A helical minibinder on a Roseiflexaceae globin

The surface covered on this globin from Roseiflexaceae is mostly helical, with a patch of aromatic and aliphatic side chains bordered by several arginines. A minibinder of 69 residues, folded into three helices, lies across it. All the structures and binding outcomes described here come from computation, and none has been measured.

Target sequence: MMTFETWLEQAGPQIAYLIDDRREPICDAVTNRLTTAFPSLCFDSSRPDAVEFQQHTFKETPRRFHRLIQVVLRFQTTLVIEREYRWGWAIMPRYGVARHHMISHARWYFDTVRLTGLLGRDDLAQLDQLAARVLQIIDQITAAAPPTLQRPEPPAISNGHRANGRMPHA

Starting binder: MSLSPEVEAELEATIELYREALEALESGDNAAYDEVLDRFLDLAERVTSPEAKRTLRRRFIEMVEEASR

Predicted structure:
Amino acid sequence: MMTFETWLEQAGPQIAYLIDDRREPICDAVTNRLTTAFPSLCFDSSRPDAVEFQQHTFKETPRRFHRLIQVVLRFQTTLVIEREYRWGWAIMPRYGVARHHMISHARWYFDTVRLTGLLGRDDLAQLDQLAARVLQIIDQITAAAPPTLQRPEPPAISNGHRANGRMPHA
Amino acid sequence: MSLSPEVEAELEATIELYREALEALESGDNAAYDEVLDRFLDLAERVTSPEAKRTLRRRFIEMVEEASR
């Protein structure tokens, strides 16, 4: 079996292509796991459309992660994971998203890719190495207390993440 | 050998899409982030020559490193 670094460089784009072909069923399966495991996670219960907002957020969260993994595979770098999760960890806890939600989501994405049957034994072993590295990055970022963000807006909704009712990366 | 000016412009436009996606994310516009990032990935896939791909990867990594400071 080749080294992980050699595998990512040589096979990453083809693996990305195979996974992207199955984006919708992969992401739908992850959404189902999230809604089953975390039915009380409402993100912003103050909204008049809070149920619809929760459903939309659980639908879009795996698709955002899928796009990040596409970048990782196609550009052979995990730097984007670190950047996106440092930003997300500064924001998401205000919406009730804890470390275990973020770890579970990422783990279930990789679990779902494994279950597709798209990848042979050697590629699955290398995907496991990728998943471990991505999860380690997320785990290290979320082990520290979330940084405090300063916002110019009042305590309610304004120009920015919370004001639009949109959530950053989950 | 250097890339043609046309390919250079294409690579710059592709990298700029990723910067735009990051700006959308930081502003909380998740729909724009998703749409622009999809376009970034689509344009990046169209870069086919090995030299252009290596250049795109290098510039992308440099841009991500700079944005992470």

At the outset, binder D34, D38 and E45 form salt bridges with the arginine border, made up of target R23, R64, R67 and R74. Binder F40, A44, L56, R57 and F60 gather around target F75. Each mutant is built on and compared with the incumbent, the best design so far, which is initially the starting binder.

With L37→I/F60→L, the modelled interface deteriorates sharply. Binder F60 rests against target V71, F75 and V80, and binder L37 against target R67. The mutant adopts a different pose, in which both replacements merely graze the target. Leucine may be too small to stand in for the ring, although the branched isoleucine could also be responsible.

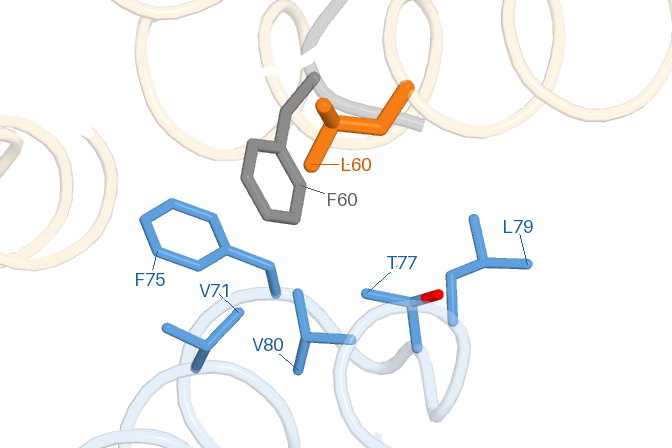
F60→L, with the old side chain in gray, the new in orange, and target V71, F75 and V80 among the residues in blue. The close-ups each come from a single predicted structure, whose polar contacts are dashed; the description keeps to bonds found in a majority of the models.

The mutant D34→E/R57→K brings a large deterioration in the modelled interface. Glutamate preserves the salt bridges to target R64 and R67. Lysine still bonds to target Q76 and finds target E9, but gives up the arginine's hydrogen bonds to the backbone of target F75 and Q76, and the pose shifts. An amine probably cannot replace the broad guanidinium group there, though this pair does not isolate the cause.

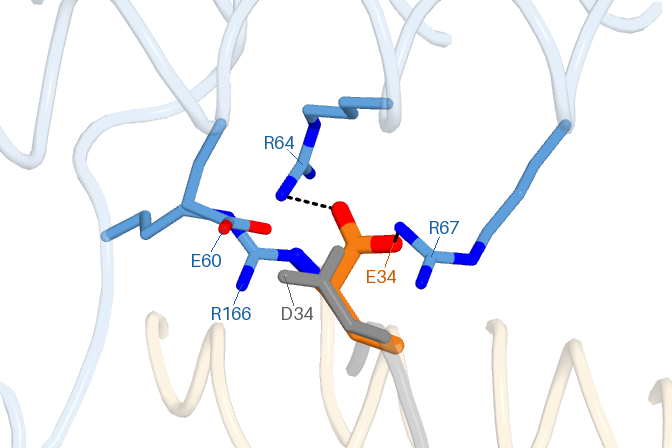
D34→E beside target E60, R64, R67 and R166.

G28→Q/I61→Q leaves the modelled interface about the same, and the incumbent stays. In the binder's loop, Q28 reaches target W87 and R166. Binder Q61 trades contact with target T77 for a hydrogen bond to the backbone of target F75, while binder R57 loses its backbone bonds as the pose shifts. Gains and losses may cancel.

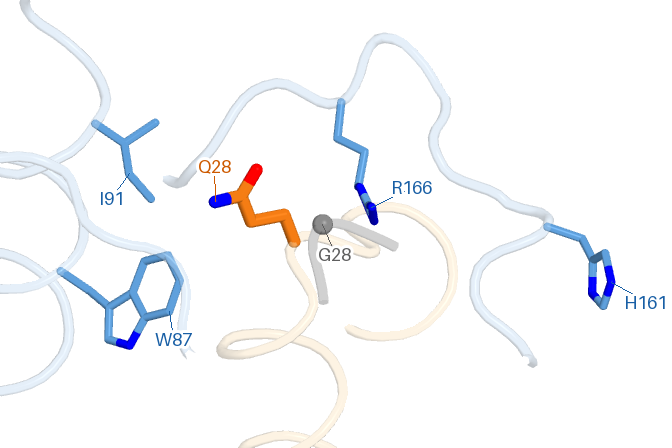
G28→Q with target W87, I91, H161 and R166.

The modelled interface deteriorates with V64→M/E65→W. Methionine retains the valine's contacts with target L79 and V80 and adds R83, but tryptophan only brushes L79, on which the glutamate had rested. Binder F60 moves from target V80 to T77, and binder D38 loses target R23. The added bulk seems to disturb the surrounding fit.

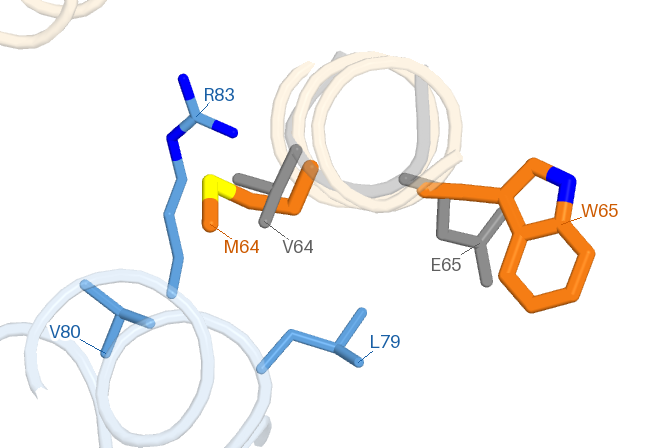
V64→M/E65→W near target L79, V80 and R83.

For S27→K/D34→Y, the modelled interface deteriorates severely. Binder position 27 has no lasting target contact in either form. Tyrosine abandons the aspartate's salt bridges to target R64 and R67 and lies against target H169, while binder D38 parts from target R23 in the shifted pose. Removing a negative charge from this arginine cluster is the likelier cause.

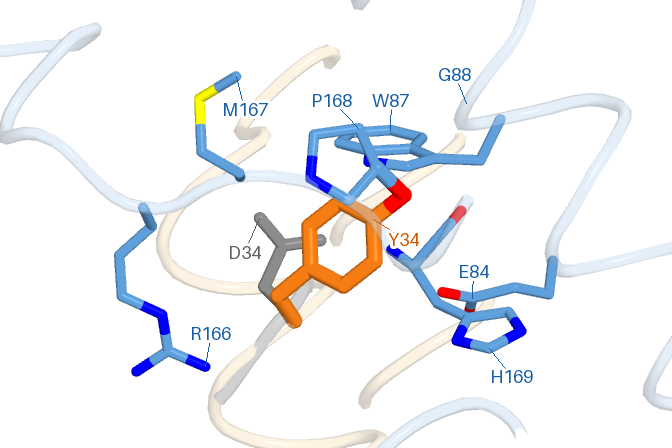
D34→Y, with the old binder overlaid on the new pose, near target W87, R166 and H169.

Y18→E/D34→E makes little difference to the modelled interface and is not retained. Binder position 18 loses only glancing contacts. Binder E34 bridges target R64 and R67 and adds R166, while a shift in pose exchanges contacts elsewhere. Either acid therefore seems acceptable at 34, which points to R57→K in the earlier loss, unless Y18→E compensates here.

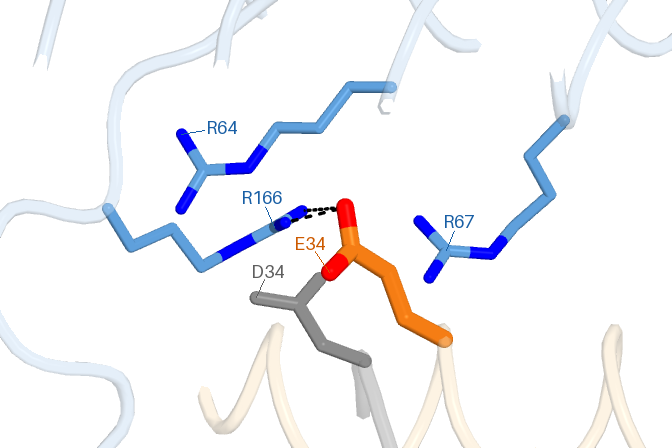
D34→E with target R64, R67 and R166, the old binder overlaid on the new pose.

With N30→M/D42→A, the modelled interface improves greatly, and this mutant becomes the incumbent. The asparagine already meets target R64, R166 and M167. Methionine extends that contact along the target's loop to N164 and G165, and new main-chain hydrogen bonds join binder M30 to target G165 and binder G28 to target R166. A long, flexible, nonpolar side chain plausibly gives the loop a surface to settle on. Binder position 42 stays clear of the target, although alanine could help by favoring the helix.

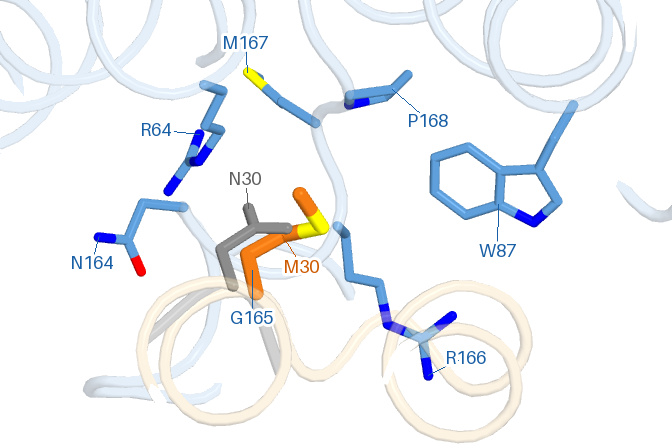
N30→M with target R64, W87 and the stretch from N164 to P168.

The modelled interface holds roughly level with L22→A/E45→R, so the incumbent stands. Alanine surrenders most of the leucine's contact with target R83. Binder R45 replaces the salt bridge to target R74 with a contact between like charges, but pairs with target D20 as the pose shifts. The new partner may offset the loss of the old.

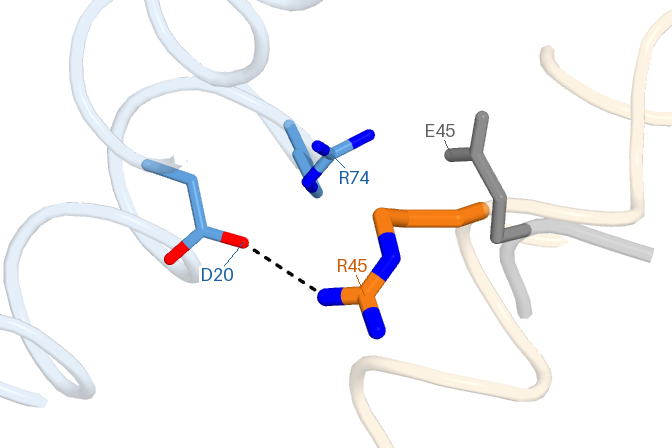
E45→R with target D20 and R74.

A31→R/R57→L causes the modelled interface to deteriorate steeply. Neither residue at binder position 31 engages the target steadily. Leucine still touches target F75, but its side chain cannot donate the arginine's hydrogen bonds to F75 and Q76, and the pose shifts. Together with the lysine mutant, this suggests that polar anchoring beside the hydrophobic patch matters.

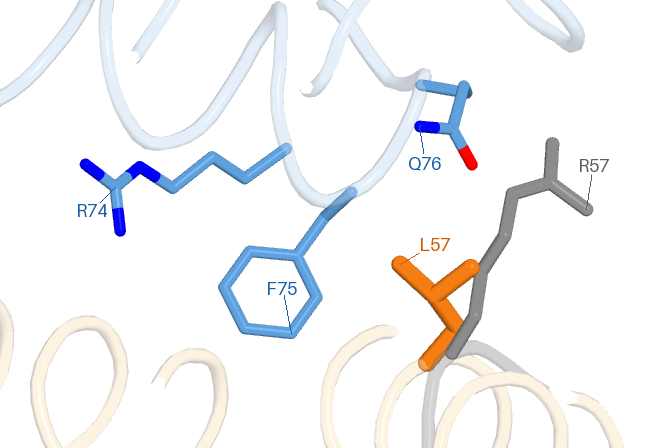
R57→L beside target R74, F75 and Q76.

In D38→G/F60→M, the modelled interface deteriorates by a wide margin. Glycine removes the salt bridges to target R23 and R67 and may also loosen the helix. Methionine keeps target F75 but loses the phenylalanine's hold on V71 and V80. The charged and nonpolar regions suffer together, so the damage cannot be assigned to either mutation.

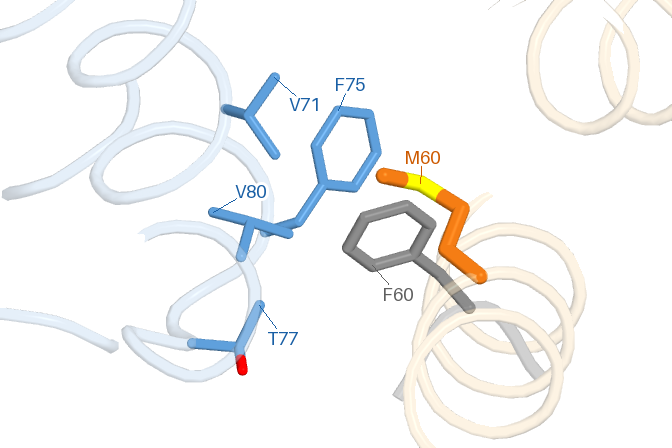
F60→M with target V71, F75, T77 and V80.

The modelled interface deteriorates with L25→F/Y33→K. Phenylalanine meets target E84 and W87 much as leucine does, and lysine turns the tyrosine's hydrogen bond with E84 into a salt bridge. These local contacts do not explain the result. Elsewhere, binder G28, M30 and L41 lose contacts with target R166, G165 and R67, respectively.

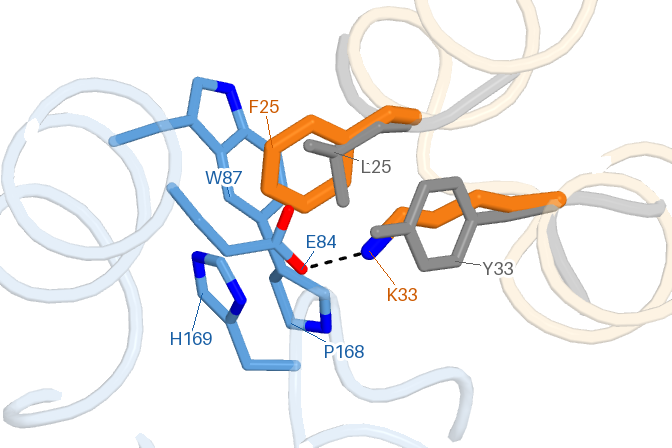
L25→F/Y33→K near target E84, W87, P168 and H169.

M30→S/L37→Q produces a large deterioration in the modelled interface. Serine stays beside target R166 and hydrogen-bonds to the backbone of target M167, but lacks the methionine's reach to R64, N164 and G165. Glutamine only skims target R67, against which the leucine had lain. Both mutations remove nonpolar surface, which probably suits the hydrocarbon stems of these arginines.

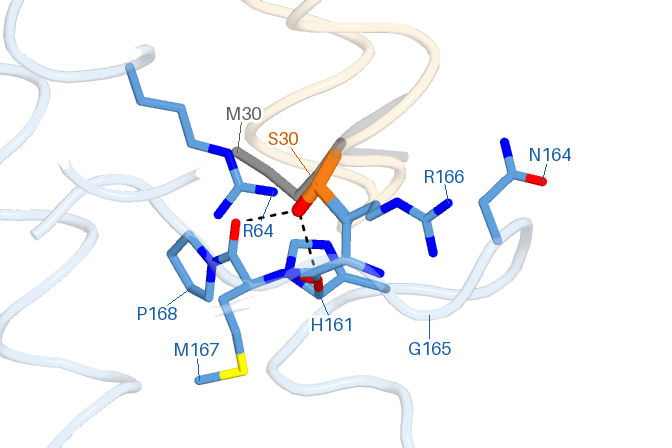
M30→S with target R64, H161 and the stretch from N164 to P168.

The modelled interface improves with L25→Q/Y33→K, which becomes the incumbent. Glutamine keeps the leucine's contact with target W87 but not with E84, and binder K33 again forms a salt bridge to that glutamate. The main-chain bond from binder G28 to target R166 is lost here too, so it appears dispensable. This mutant differs from L25→F/Y33→K only at position 25, showing that the predictions prefer glutamine to phenylalanine alongside K33. Perhaps a slim polar neighbor accommodates the charge pair better than a ring does. The lysine's own contribution remains unresolved.

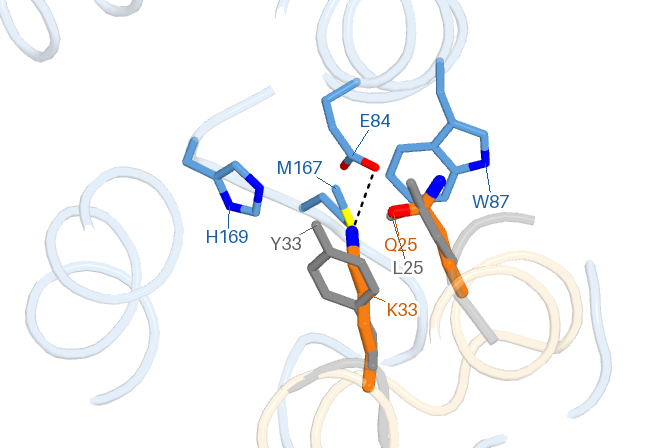
L25→Q/Y33→K near target E84, W87, M167 and H169.

After F40→M/E45→R, the modelled interface is essentially unchanged, and neither mutation is kept. Methionine takes over the ring's contact with target F75. Arginine forfeits the salt bridge to target R74 but lies against that residue and target Y17. Charge reversal at binder position 45 is again tolerated, suggesting that its salt bridge contributes little.

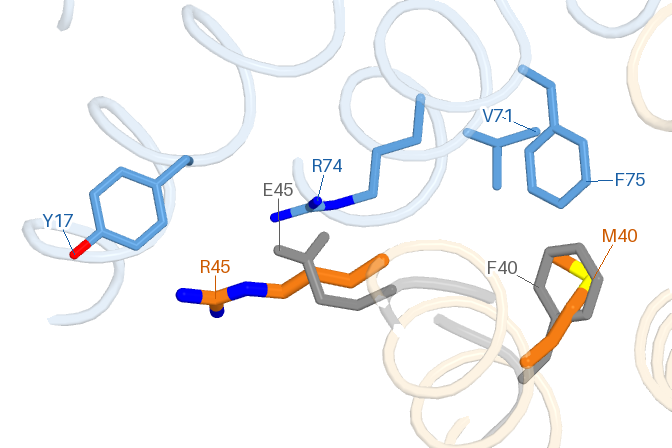
F40→M/E45→R with target Y17, V71, R74 and F75.

K53→R/E65→R leaves the modelled interface much as it is, and the incumbent remains. Binder position 53 makes no steady contact before or after. Binder R65 leans on target L79 just as the glutamate does, so this contact probably depends on the side chain's stem more than its charge.

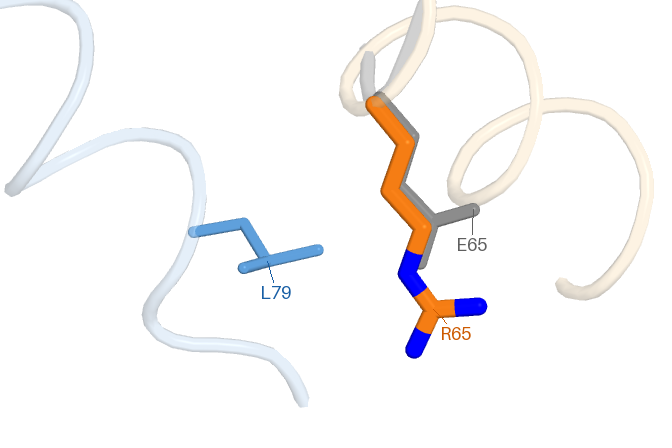
E65→R beside target L79.

With Y18→W/S27→G, the modelled interface deteriorates. Tryptophan, like the tyrosine, hardly reaches the target. Binder position 27 exchanges faint contacts with target P155 and I157 for a backbone hydrogen bond to target W87. The pose shifts, however, separating binder Q25 from W87 and loosening the fit of binder D34 against target R64, which may outweigh the new bond.

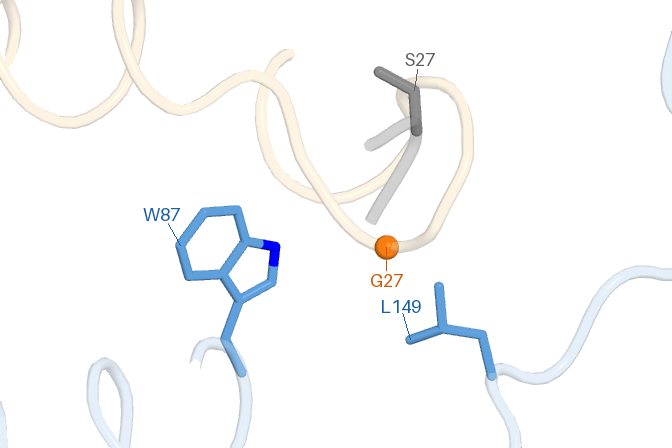
S27→G with target W87 and L149, the old binder overlaid on the new pose.

The best design overall carries L25→Q/N30→M/Y33→K/D42→A. Its modelled interface is greatly improved over that of the starting binder and is predicted with confidence.

Final binder: MSLSPEVEAELEATIELYREALEAQESGDMAAKDEVLDRFLALAERVTSPEAKRTLRRRFIEMVEEASR

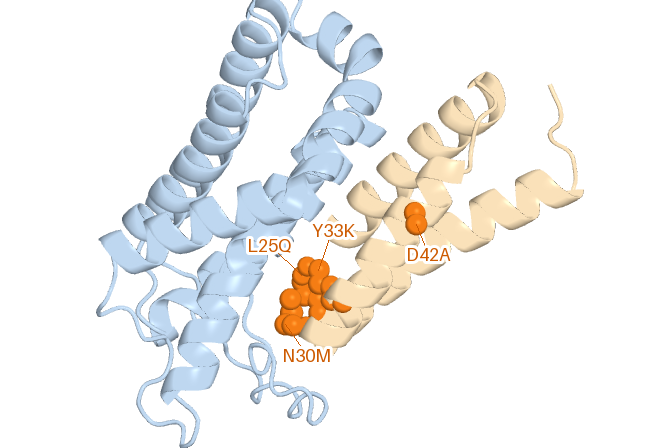
The final complex, with the target in pale blue, the binder in pale orange and the side chains that differ from the start as orange spheres.

On this target, the predictions favor a binder that serves both the arginine border and the hydrophobic patch, though paired mutations make most single-position preferences inferences. Facing target R23, R64 and R67, they favor acids at binder positions 34 and 38, with leucine at 37. Around target V71, F75 and V80, they favor phenylalanine at binder position 60, with arginine at 57 to bond to the adjoining target backbone. The improvements come with methionine at binder position 30 along the target's loop, accompanied by alanine at 42, and with glutamine at 25 and lysine at 33 facing target W87 and E84.

Binder positions 45 and 65 appear to tolerate charge reversal, and 40 accepts methionine. The predictions disfavor mutants that remove the acid at 34 or 38, replace R57 or F60, put serine at 30 with glutamine at 37, or bring a large ring to 25 or 65. They also disfavor tryptophan at 18 combined with glycine at 27.